Side-chain changes in a nanobody designed against a halobacterial PemK-like, MazF-like toxin

The target was a PemK-like, MazF-like toxin of a type II toxin-antitoxin system from Halobacteria, or possibly one domain of it.

Target sequence: MVVASDPFGNTPRRPYLIISGQDHPFTGQQYIALGITTKEYPAGLSLANTFEAGTLNRESFVSPWAVVSLMDIDIDRAVARLTTEFVDTAVEAMMEYVFA

Starting nanobody, numbered sequentially along the chain: QVKLEESGGGLVQAGGSLRLSCAASERIENLLFSAWFRQAPGAEREFVAVILDVGDGTYYADSVKGRFTISRDNAKVTVYLQMNNLKREDTAVYFCAVLAQDREGGLKGLKVYWGQGTQVTVSS

Predicted starting complex, target first:
């Protein structure tokens, strides 16, 4: 999980769940990510009890519909790591939402 | 227009293996994901596996982990599903699917492509 800016200028900076590999960014590398919000939407996935390391200050939710592509230059820092089980669940929810 | 065509389905004994292929009629611009879904008779279509264009990250449904492997060729024109240790529960029509982004981020800029499906039947 990282804090990043939207690559198309839809600021402000916000948390994203990286699903395309390592949580640690590399120079020149592209990532695929899911947006994270503090608003509870019907299809949102709660982050409660999902942290292996780090945390967020507020109750937060992954948005399975909020697929974005990030470059390493858009990423400010890593802030947390979630359980593998949750990441798998989030990707599956994304797949079912986007391919519905 | 891009077309996806699955091949490699058929009848196989339990414990056997099959390799499914999904060929795109042309290279897909701004590819995000290539995936496999399946639908058993009387069931809803379910996710099986996905490979991400970036970083070659792969994800699997719990029911197929350790038995199925998704991969693609270097040209990203063909996606494969290697299915090992097949079970009767794996009997379904398998669909190839691709998600691409034809504009900047957001769901309105996403393009979904589906294949017509290939039958896999696992006999005991």
């Amino acid at each position: 999980m990282v804090v990043a800016s939207d690559p198309f200028g839809n600021t402000p900076r916000r948390p994203y769940l990286i699903i395309s590999g390592q949580d640690h960014p590399f120079t020149g590398q592209q990532y695929i990510a899911l947006g994270i919000t503090t608003k509870e939407y019907p299809a949102g996935l709660s982050l409660a009890n999902t942290f292996e390391a780090g945390t967020l200050n507020r109750e937060s939710f992954v948005s399975p519909w909020a697929v974005v592509s990030l470059m390493d230059i858009d990423i400010d820092r890593a802030v947390a790591r979630l359980t593998t089980e949750f990441v798998d669940t989030a990707v599956e929810a994304m797949m079912e939402y986007v391919f519905a | 227009q891009v077309k996806l065509e699955e091949s490699g389905g058929g009848l196989v004994q339990a414990g056997g293996s099959l390799r499914l292929s999904c060929a795109a009629s042309e290279r897909i611009e701004n590819l995000l994901f290539s995936a496999w879904f399946r639908q058993a008779p009387g069931a809803e279509r379910e996710f099986v596996a996905v490979i991400l264009d970036v970083g070659d990250g792969t994800y699997y449904a719990d029911s197929v982990k350790g038995r199925f492997t998704i991969s693609r060729d270097n040209a990203k024109v063909t996606v494969y599903l290697q299915m090992n240790n097949l079970k009767r529960e794996d009997t379904a029509v398998y669909f190839c699917a691709v998600l691409a982004q034809d504009r900047e981020g957001g769901l309105k800029g996403l393009k979904v492509y589906w294949g017509q499906g290939t039958q896999v039947t696992v006999s005991s």

All structures and binding outcomes described here were predicted by computation, and none was measured.

The first step, Gly57Thr in the binder's CDR2, was read as a probable gain in predicted affinity. The glycine had made no steady contact with the target, whereas threonine packed against target Ser20 and formed a hydrogen bond to the backbone of Gly21. A small polar side chain seemed well suited to this loop of the target, where backbone groups were available for pairing. The edit entered the working design.

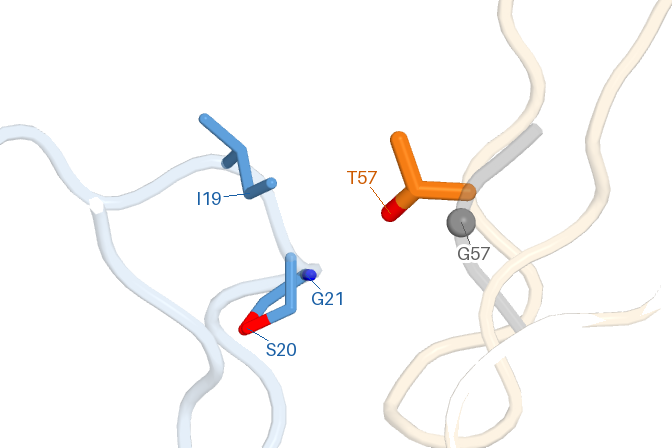
Gly57Thr beside target Ile19, Ser20 and Gly21, with the old residue in gray, the new in orange and the target's residues in blue. Here and below, any dashes link polar atoms that lie close in one sampled model; a bond that most other predictions lack is treated as absent in the text.

Under Tyr59Asn, also in CDR2, predicted affinity fell sharply, and the edit was rejected. The tyrosine had made a hydrogen bond to the backbone of target Ile19 and rested against Ile19, Val87, Asp88 and Val91. With asparagine, the complex could not be modelled reliably. The shorter, polar side chain was presumably unable to cover this largely hydrophobic patch between loop and helix.

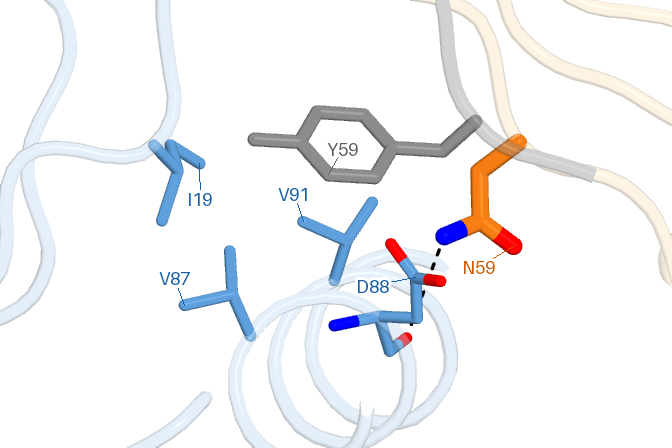
Tyr59Asn with target Ile19, Val87, Asp88 and Val91.

Taken on its own, Val50Tyr in CDR2 appeared to disfavor modelled binding strongly, so valine stayed. It had lain against Met95 in the target's helix, while the tyrosine variant yielded no trustworthy binding arrangement. Crowding was a plausible cause, since a large ring would be hard to accommodate where a compact side chain already touched the target.

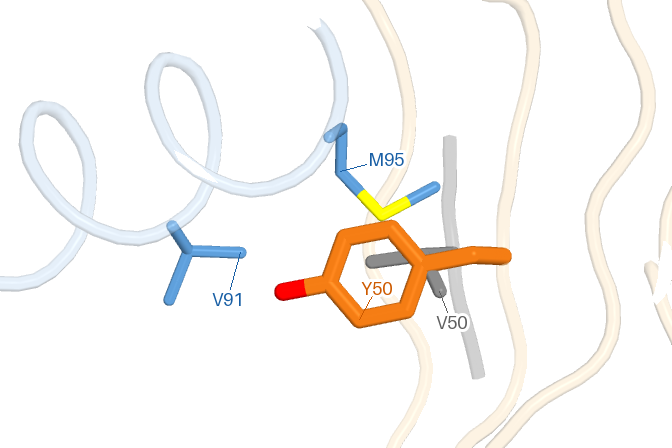
Val50Tyr with target Val91 and Met95.

The CDR3 edit Leu107Phe registered as having little or no effect on predicted affinity. The leucine had only grazed target Phe8, and the phenylalanine settled against target Ala66, Val67 and Val68. The contacts did not explain why this added hydrophobic packing brought no benefit, and the edit was not kept.

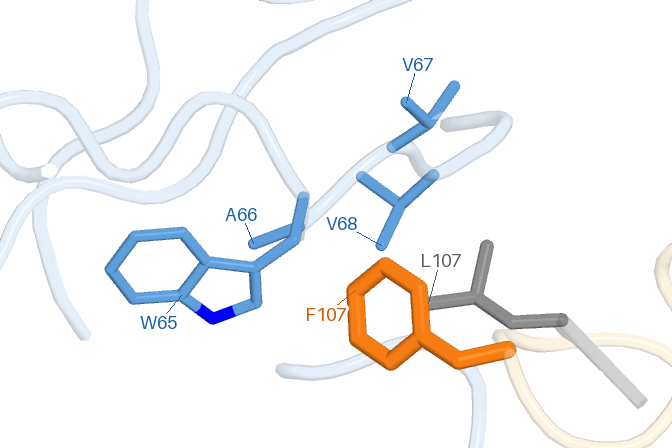
Leu107Phe with target Trp65, Ala66, Val67 and Val68.

For Leu52Glu in CDR2, the prediction pointed to a large loss of affinity. Leucine had fitted against target Ile19, Ser20 and Ile32, but with glutamate no dependable placement of the binder emerged. A carboxylate between two isoleucines would give up water without gaining a charged partner, which probably accounted for the loss. The working design retained leucine.

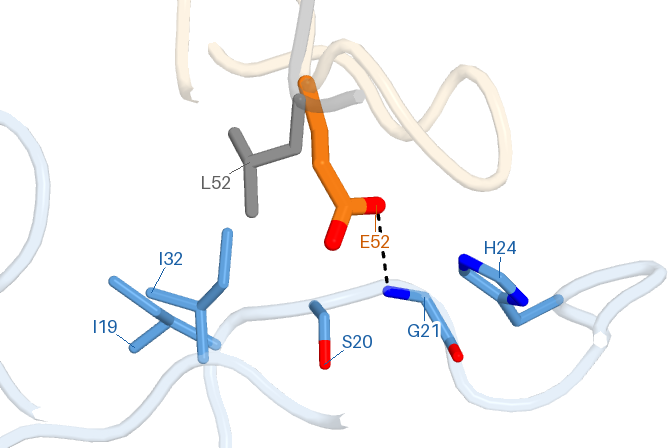
Leu52Glu with target Ile19, Ser20, Gly21, His24 and Ile32.

Under Gly55Asp in CDR2, computed affinity rose. Where glycine had lacked any lasting contact, aspartate touched target Ser20 and made a hydrogen bond to the backbone of Gly21. Elsewhere, binder Leu32 and Leu52 lost their packing with target Ile32, and binder Val54 lost its packing with Ser20. The new polar attachment apparently outweighed these losses, suggesting that an acidic group could be useful where it had a backbone partner. Asp55 was carried forward with Thr57.

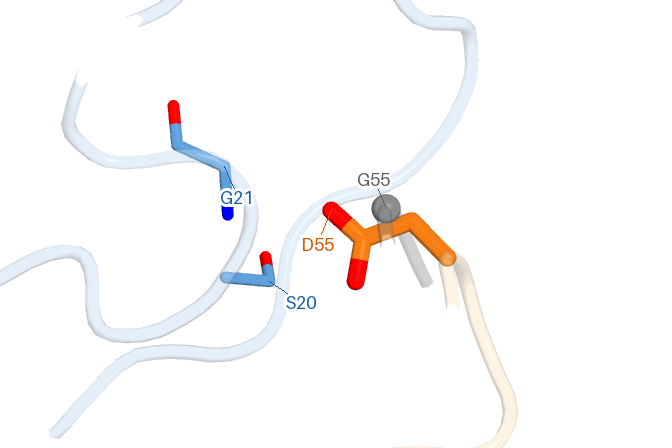
Gly55Asp with target Ser20 and Gly21.

Considered alone, Thr57Pro appeared to be highly unfavorable to predicted binding and was discarded. Proline still touched target Ser20 but lacked the threonine's hydrogen bond to Gly21. Binder Leu52 and Val54 recovered their contacts with target Ile32 and Ser20, respectively, while binder Phe33 lost Ile32 and Val67, and binder Asp55 lost Ser20. Proline has neither a hydroxyl nor a backbone NH, and its rigid ring may also have distorted CDR2.

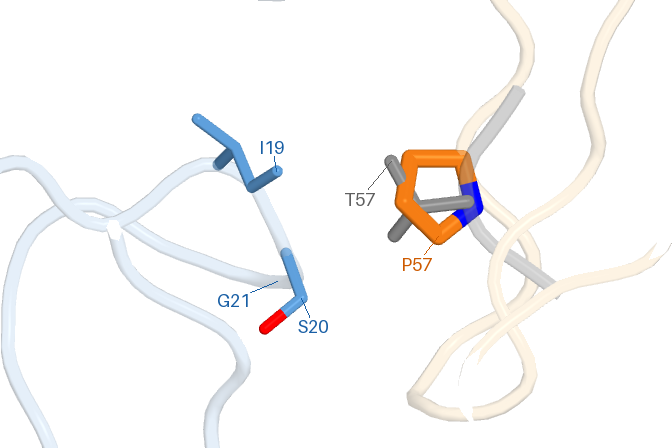
Thr57Pro with target Ile19, Ser20 and Gly21.

Tyr59Arg was flagged as a large loss in predicted affinity and was not adopted. Arginine preserved the hydrogen bond to the target's Ile19 backbone and the contact with Val91, and it added a salt bridge to Asp88. It nevertheless gave up the tyrosine's packing against Ile19 and Val87. Target Val67 also exchanged binder Phe33 for Leu107 as a partner. As with asparagine, the likely deficit was the broad aromatic surface, for which a charge pair did not compensate.

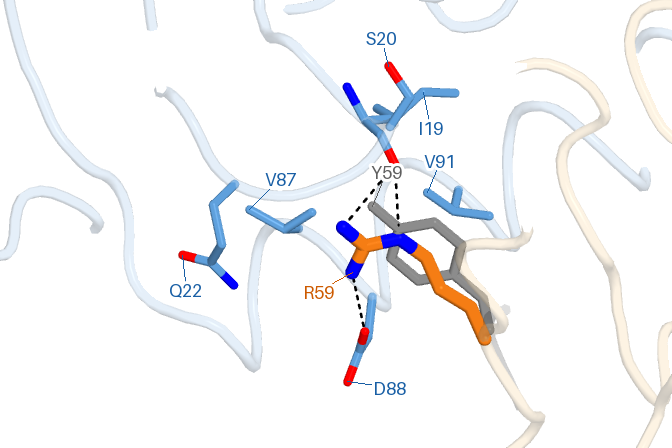
Tyr59Arg with target Ile19, Val87, Asp88 and Val91.

The reading of Thr57Ile was a probable loss of affinity in the model. Isoleucine lay against target Gly21, without the threonine's hydrogen bond to that residue or its contact with Ser20, although binder Leu52 regained target Ile32. Both side chains branch at the beta carbon, so the result suggested that threonine's polarity or smaller size mattered more than its branching. Thr57 remained in place.

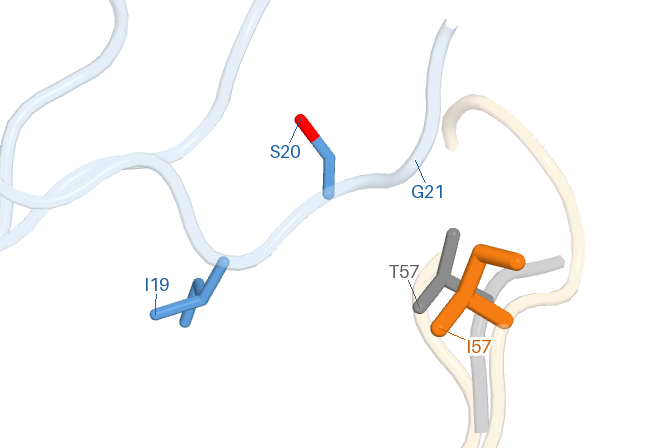
Thr57Ile with target Ile19, Ser20 and Gly21.

Under Tyr59Lys, expected affinity dropped steeply, and tyrosine was again retained. Lysine formed a salt bridge with target Asp88 and touched Val91, but lost the hydrogen bond to Ile19 and the packing on Ile19 and Val87. Binder Leu52 gained target Ile32, while binder Phe33 and Asp55 parted from Val67 and Ser20, respectively. The shared failure of asparagine, arginine and lysine implied that this site depended on the ring's coverage of hydrophobic residues.

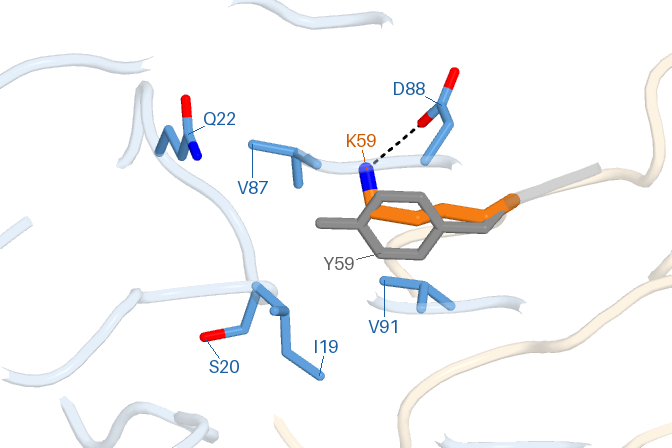
Tyr59Lys with target Ile19, Val87, Asp88 and Val91.

By itself, Phe33Leu in CDR1 appeared to favor predicted binding. The phenylalanine had contacted target Ile32, Val67, Met94 and Met95, whereas leucine kept Met95 and reached Phe99. Binder Leu52 regained target Ile32, and binder Asp55 lost its packing on Ser20. The smaller, more flexible side chain may have sat more comfortably against the helix, despite touching less of the target. Leu33 joined Asp55 and Thr57 in the working design.

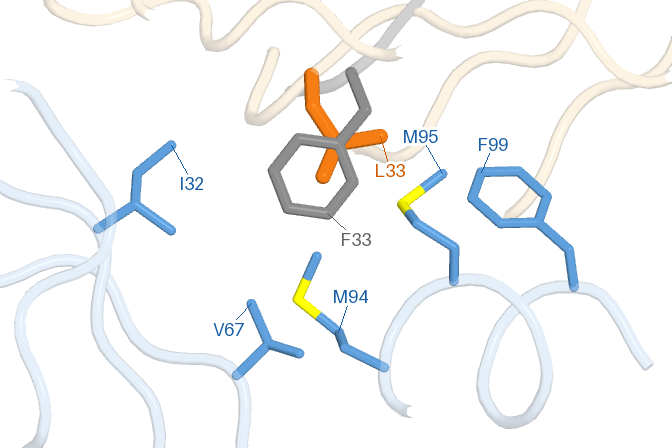
Phe33Leu with target Ile32, Val67, Met94, Met95 and Phe99.

Val98Arg in the binder's CDR3 registered as essentially neutral for computed affinity. Valine and arginine each did no more than brush target Phe99. That so large a change in size and charge passed unnoticed suggested a side chain directed mostly away from the interface. The edit was set aside.

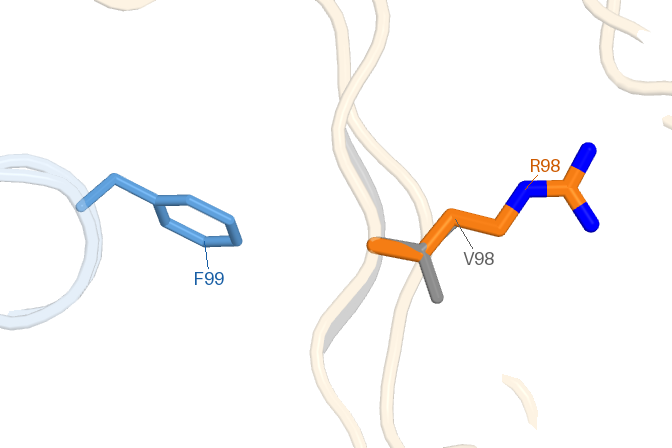
Val98Arg with target Phe99.

Thr57Ile, now made in the design containing Leu33, was again read as a probable loss in predicted affinity. This time isoleucine touched target Gln22 in place of the threonine's Ser20 contact and Gly21 hydrogen bond, while binder Asp55 regained Ser20. The missing hydrogen bond was common to both isoleucine models and to the proline variant, which strengthened the inference that it mattered. Threonine was kept.

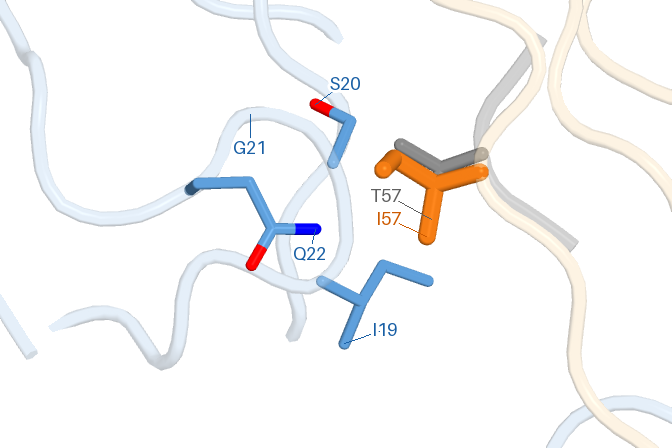
Thr57Ile with target Ile19, Ser20, Gly21 and Gln22.

Under Ser34Thr in CDR1, predicted affinity held about steady. Neither residue made a persistent contact with the target, so the extra methyl group had no evident surface to engage. Binder Asp55 recovered its packing on target Ser20, a contact that came and went between models without tracking the outcome. The working design was unchanged.

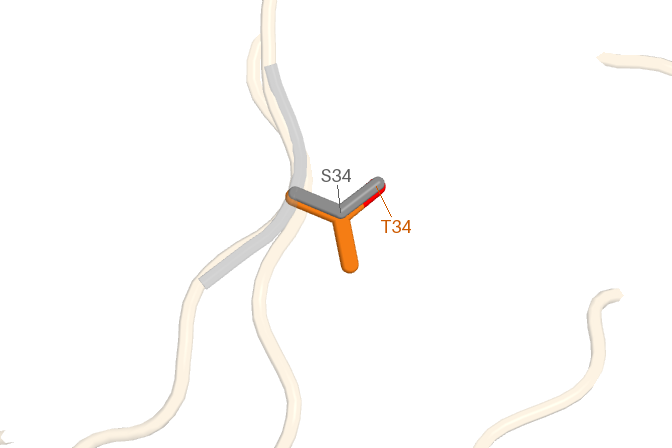
Ser34Thr, with no target residue near enough to be drawn.

In isolation, Val112Lys in CDR3 appeared to be neutral for modelled binding. Lysine kept the valine's contact with target Phe99, added packing on target Val98 and formed a hydrogen bond to its backbone. Binder Leu32, Asp55 and Tyr59 also gained contacts with target Ile32, Ser20 and Asp88, respectively. The lysine's hydrocarbon stem could plausibly stand in for valine, but the contacts left the absence of a gain unexplained. The edit was not carried forward.

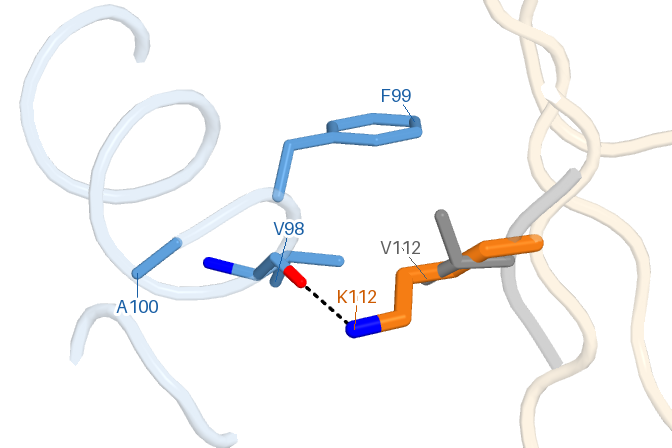
Val112Lys with target Val98, Phe99 and Ala100.

Glu104Ile in CDR3 was marked as making no real difference to predicted affinity and was left out. Neither glutamate nor isoleucine engaged the target consistently. Exchanging a charge for a hydrophobic group presumably offered nothing where there was no target surface to bury it against.

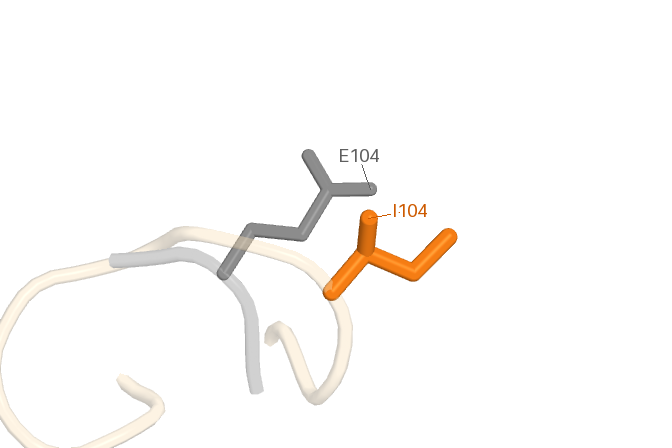
Glu104Ile, with no target residue within drawing distance.

The prediction for Leu32Tyr in CDR1 was of probably no real change in affinity. The leucine had made only glancing contact with target Ile32, Val67 and Ser69, and the larger tyrosine packed against all three. Binder Leu52, however, lost its contact with target Ile32, so the gain at one position may have been offset at the other. Leucine was retained.

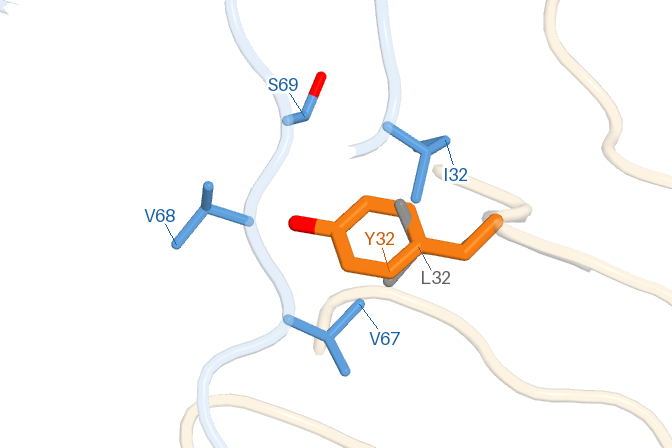
Leu32Tyr with target Ile32, Val67, Val68 and Ser69.

Under Leu99Ile in the binder's CDR3, computed affinity declined, and the edit was rejected. Both isomers packed against target Val98 and Phe99, and binder Asp55 regained target Ser20, so the contacts alone did not account for the decline. Branching nearer the backbone may have fitted this end of the helix less well.

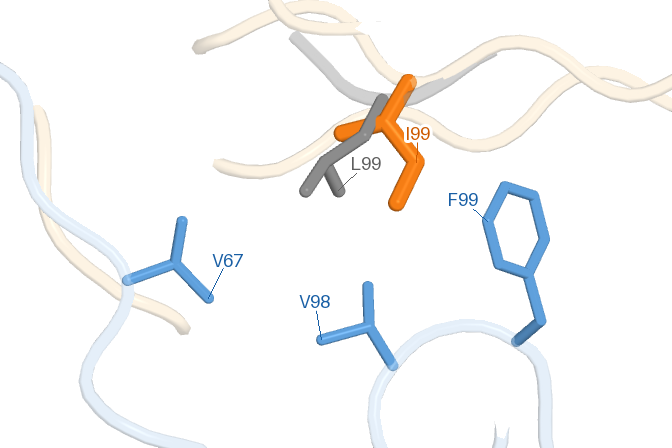
Leu99Ile with target Val67, Val98 and Phe99.

The best design overall combined Phe33Leu, Gly55Asp and Gly57Thr. It was predicted to bind far better than the starting nanobody, and its interface was modelled with confidence.

Final sequence: QVKLEESGGGLVQAGGSLRLSCAASERIENLLLSAWFRQAPGAEREFVAVILDVDDTTYYADSVKGRFTISRDNAKVTVYLQMNNLKREDTAVYFCAVLAQDREGGLKGLKVYWGQGTQVTVSS

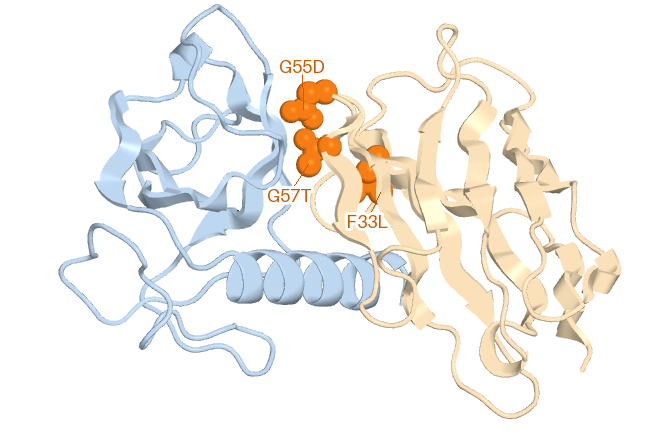
The final complex, with the target in pale blue, the binder in pale orange and the side chains that differ from the start as orange spheres.

The predictions favored a binder that covered the target's helix with well-fitted hydrophobic side chains. Target Met95 was met by binder Leu33, Phe37, Phe47 and Val50, and target Phe99 by binder Leu33, Phe37, Ala97, Leu99, Val112 and Trp114. Among the variants tried, leucine was preferred at binder positions 33 and 99, and the compact valine at 50. The framework residues were never varied, including binder Lys65, which formed a salt bridge with target Asp88, so their importance could be inferred only from their contacts.

Around the target's Ile19 to Gly21 loop, the predictions favored hydrophobic packing combined with hydrogen bonds to the backbone. Binder Tyr59 supplied both, bonding to target Ile19 while covering it along with Val87 and Val91. Binder Leu52 and Val54 lay against target Ile32, and the small polar Asp55 and Thr57 each bonded to target Gly21.

The changes to avoid, on these predictions, were a bulky ring at binder position 50, an acidic group at 52, proline or isoleucine at 57, isoleucine at 99, and the exchange of Tyr59 for a short polar or basic residue, even one that formed a salt bridge. Added contacts at binder positions 32, 107 and 112 brought no predicted benefit, nor did changes at 34, 98 and 104, which lay largely clear of the target.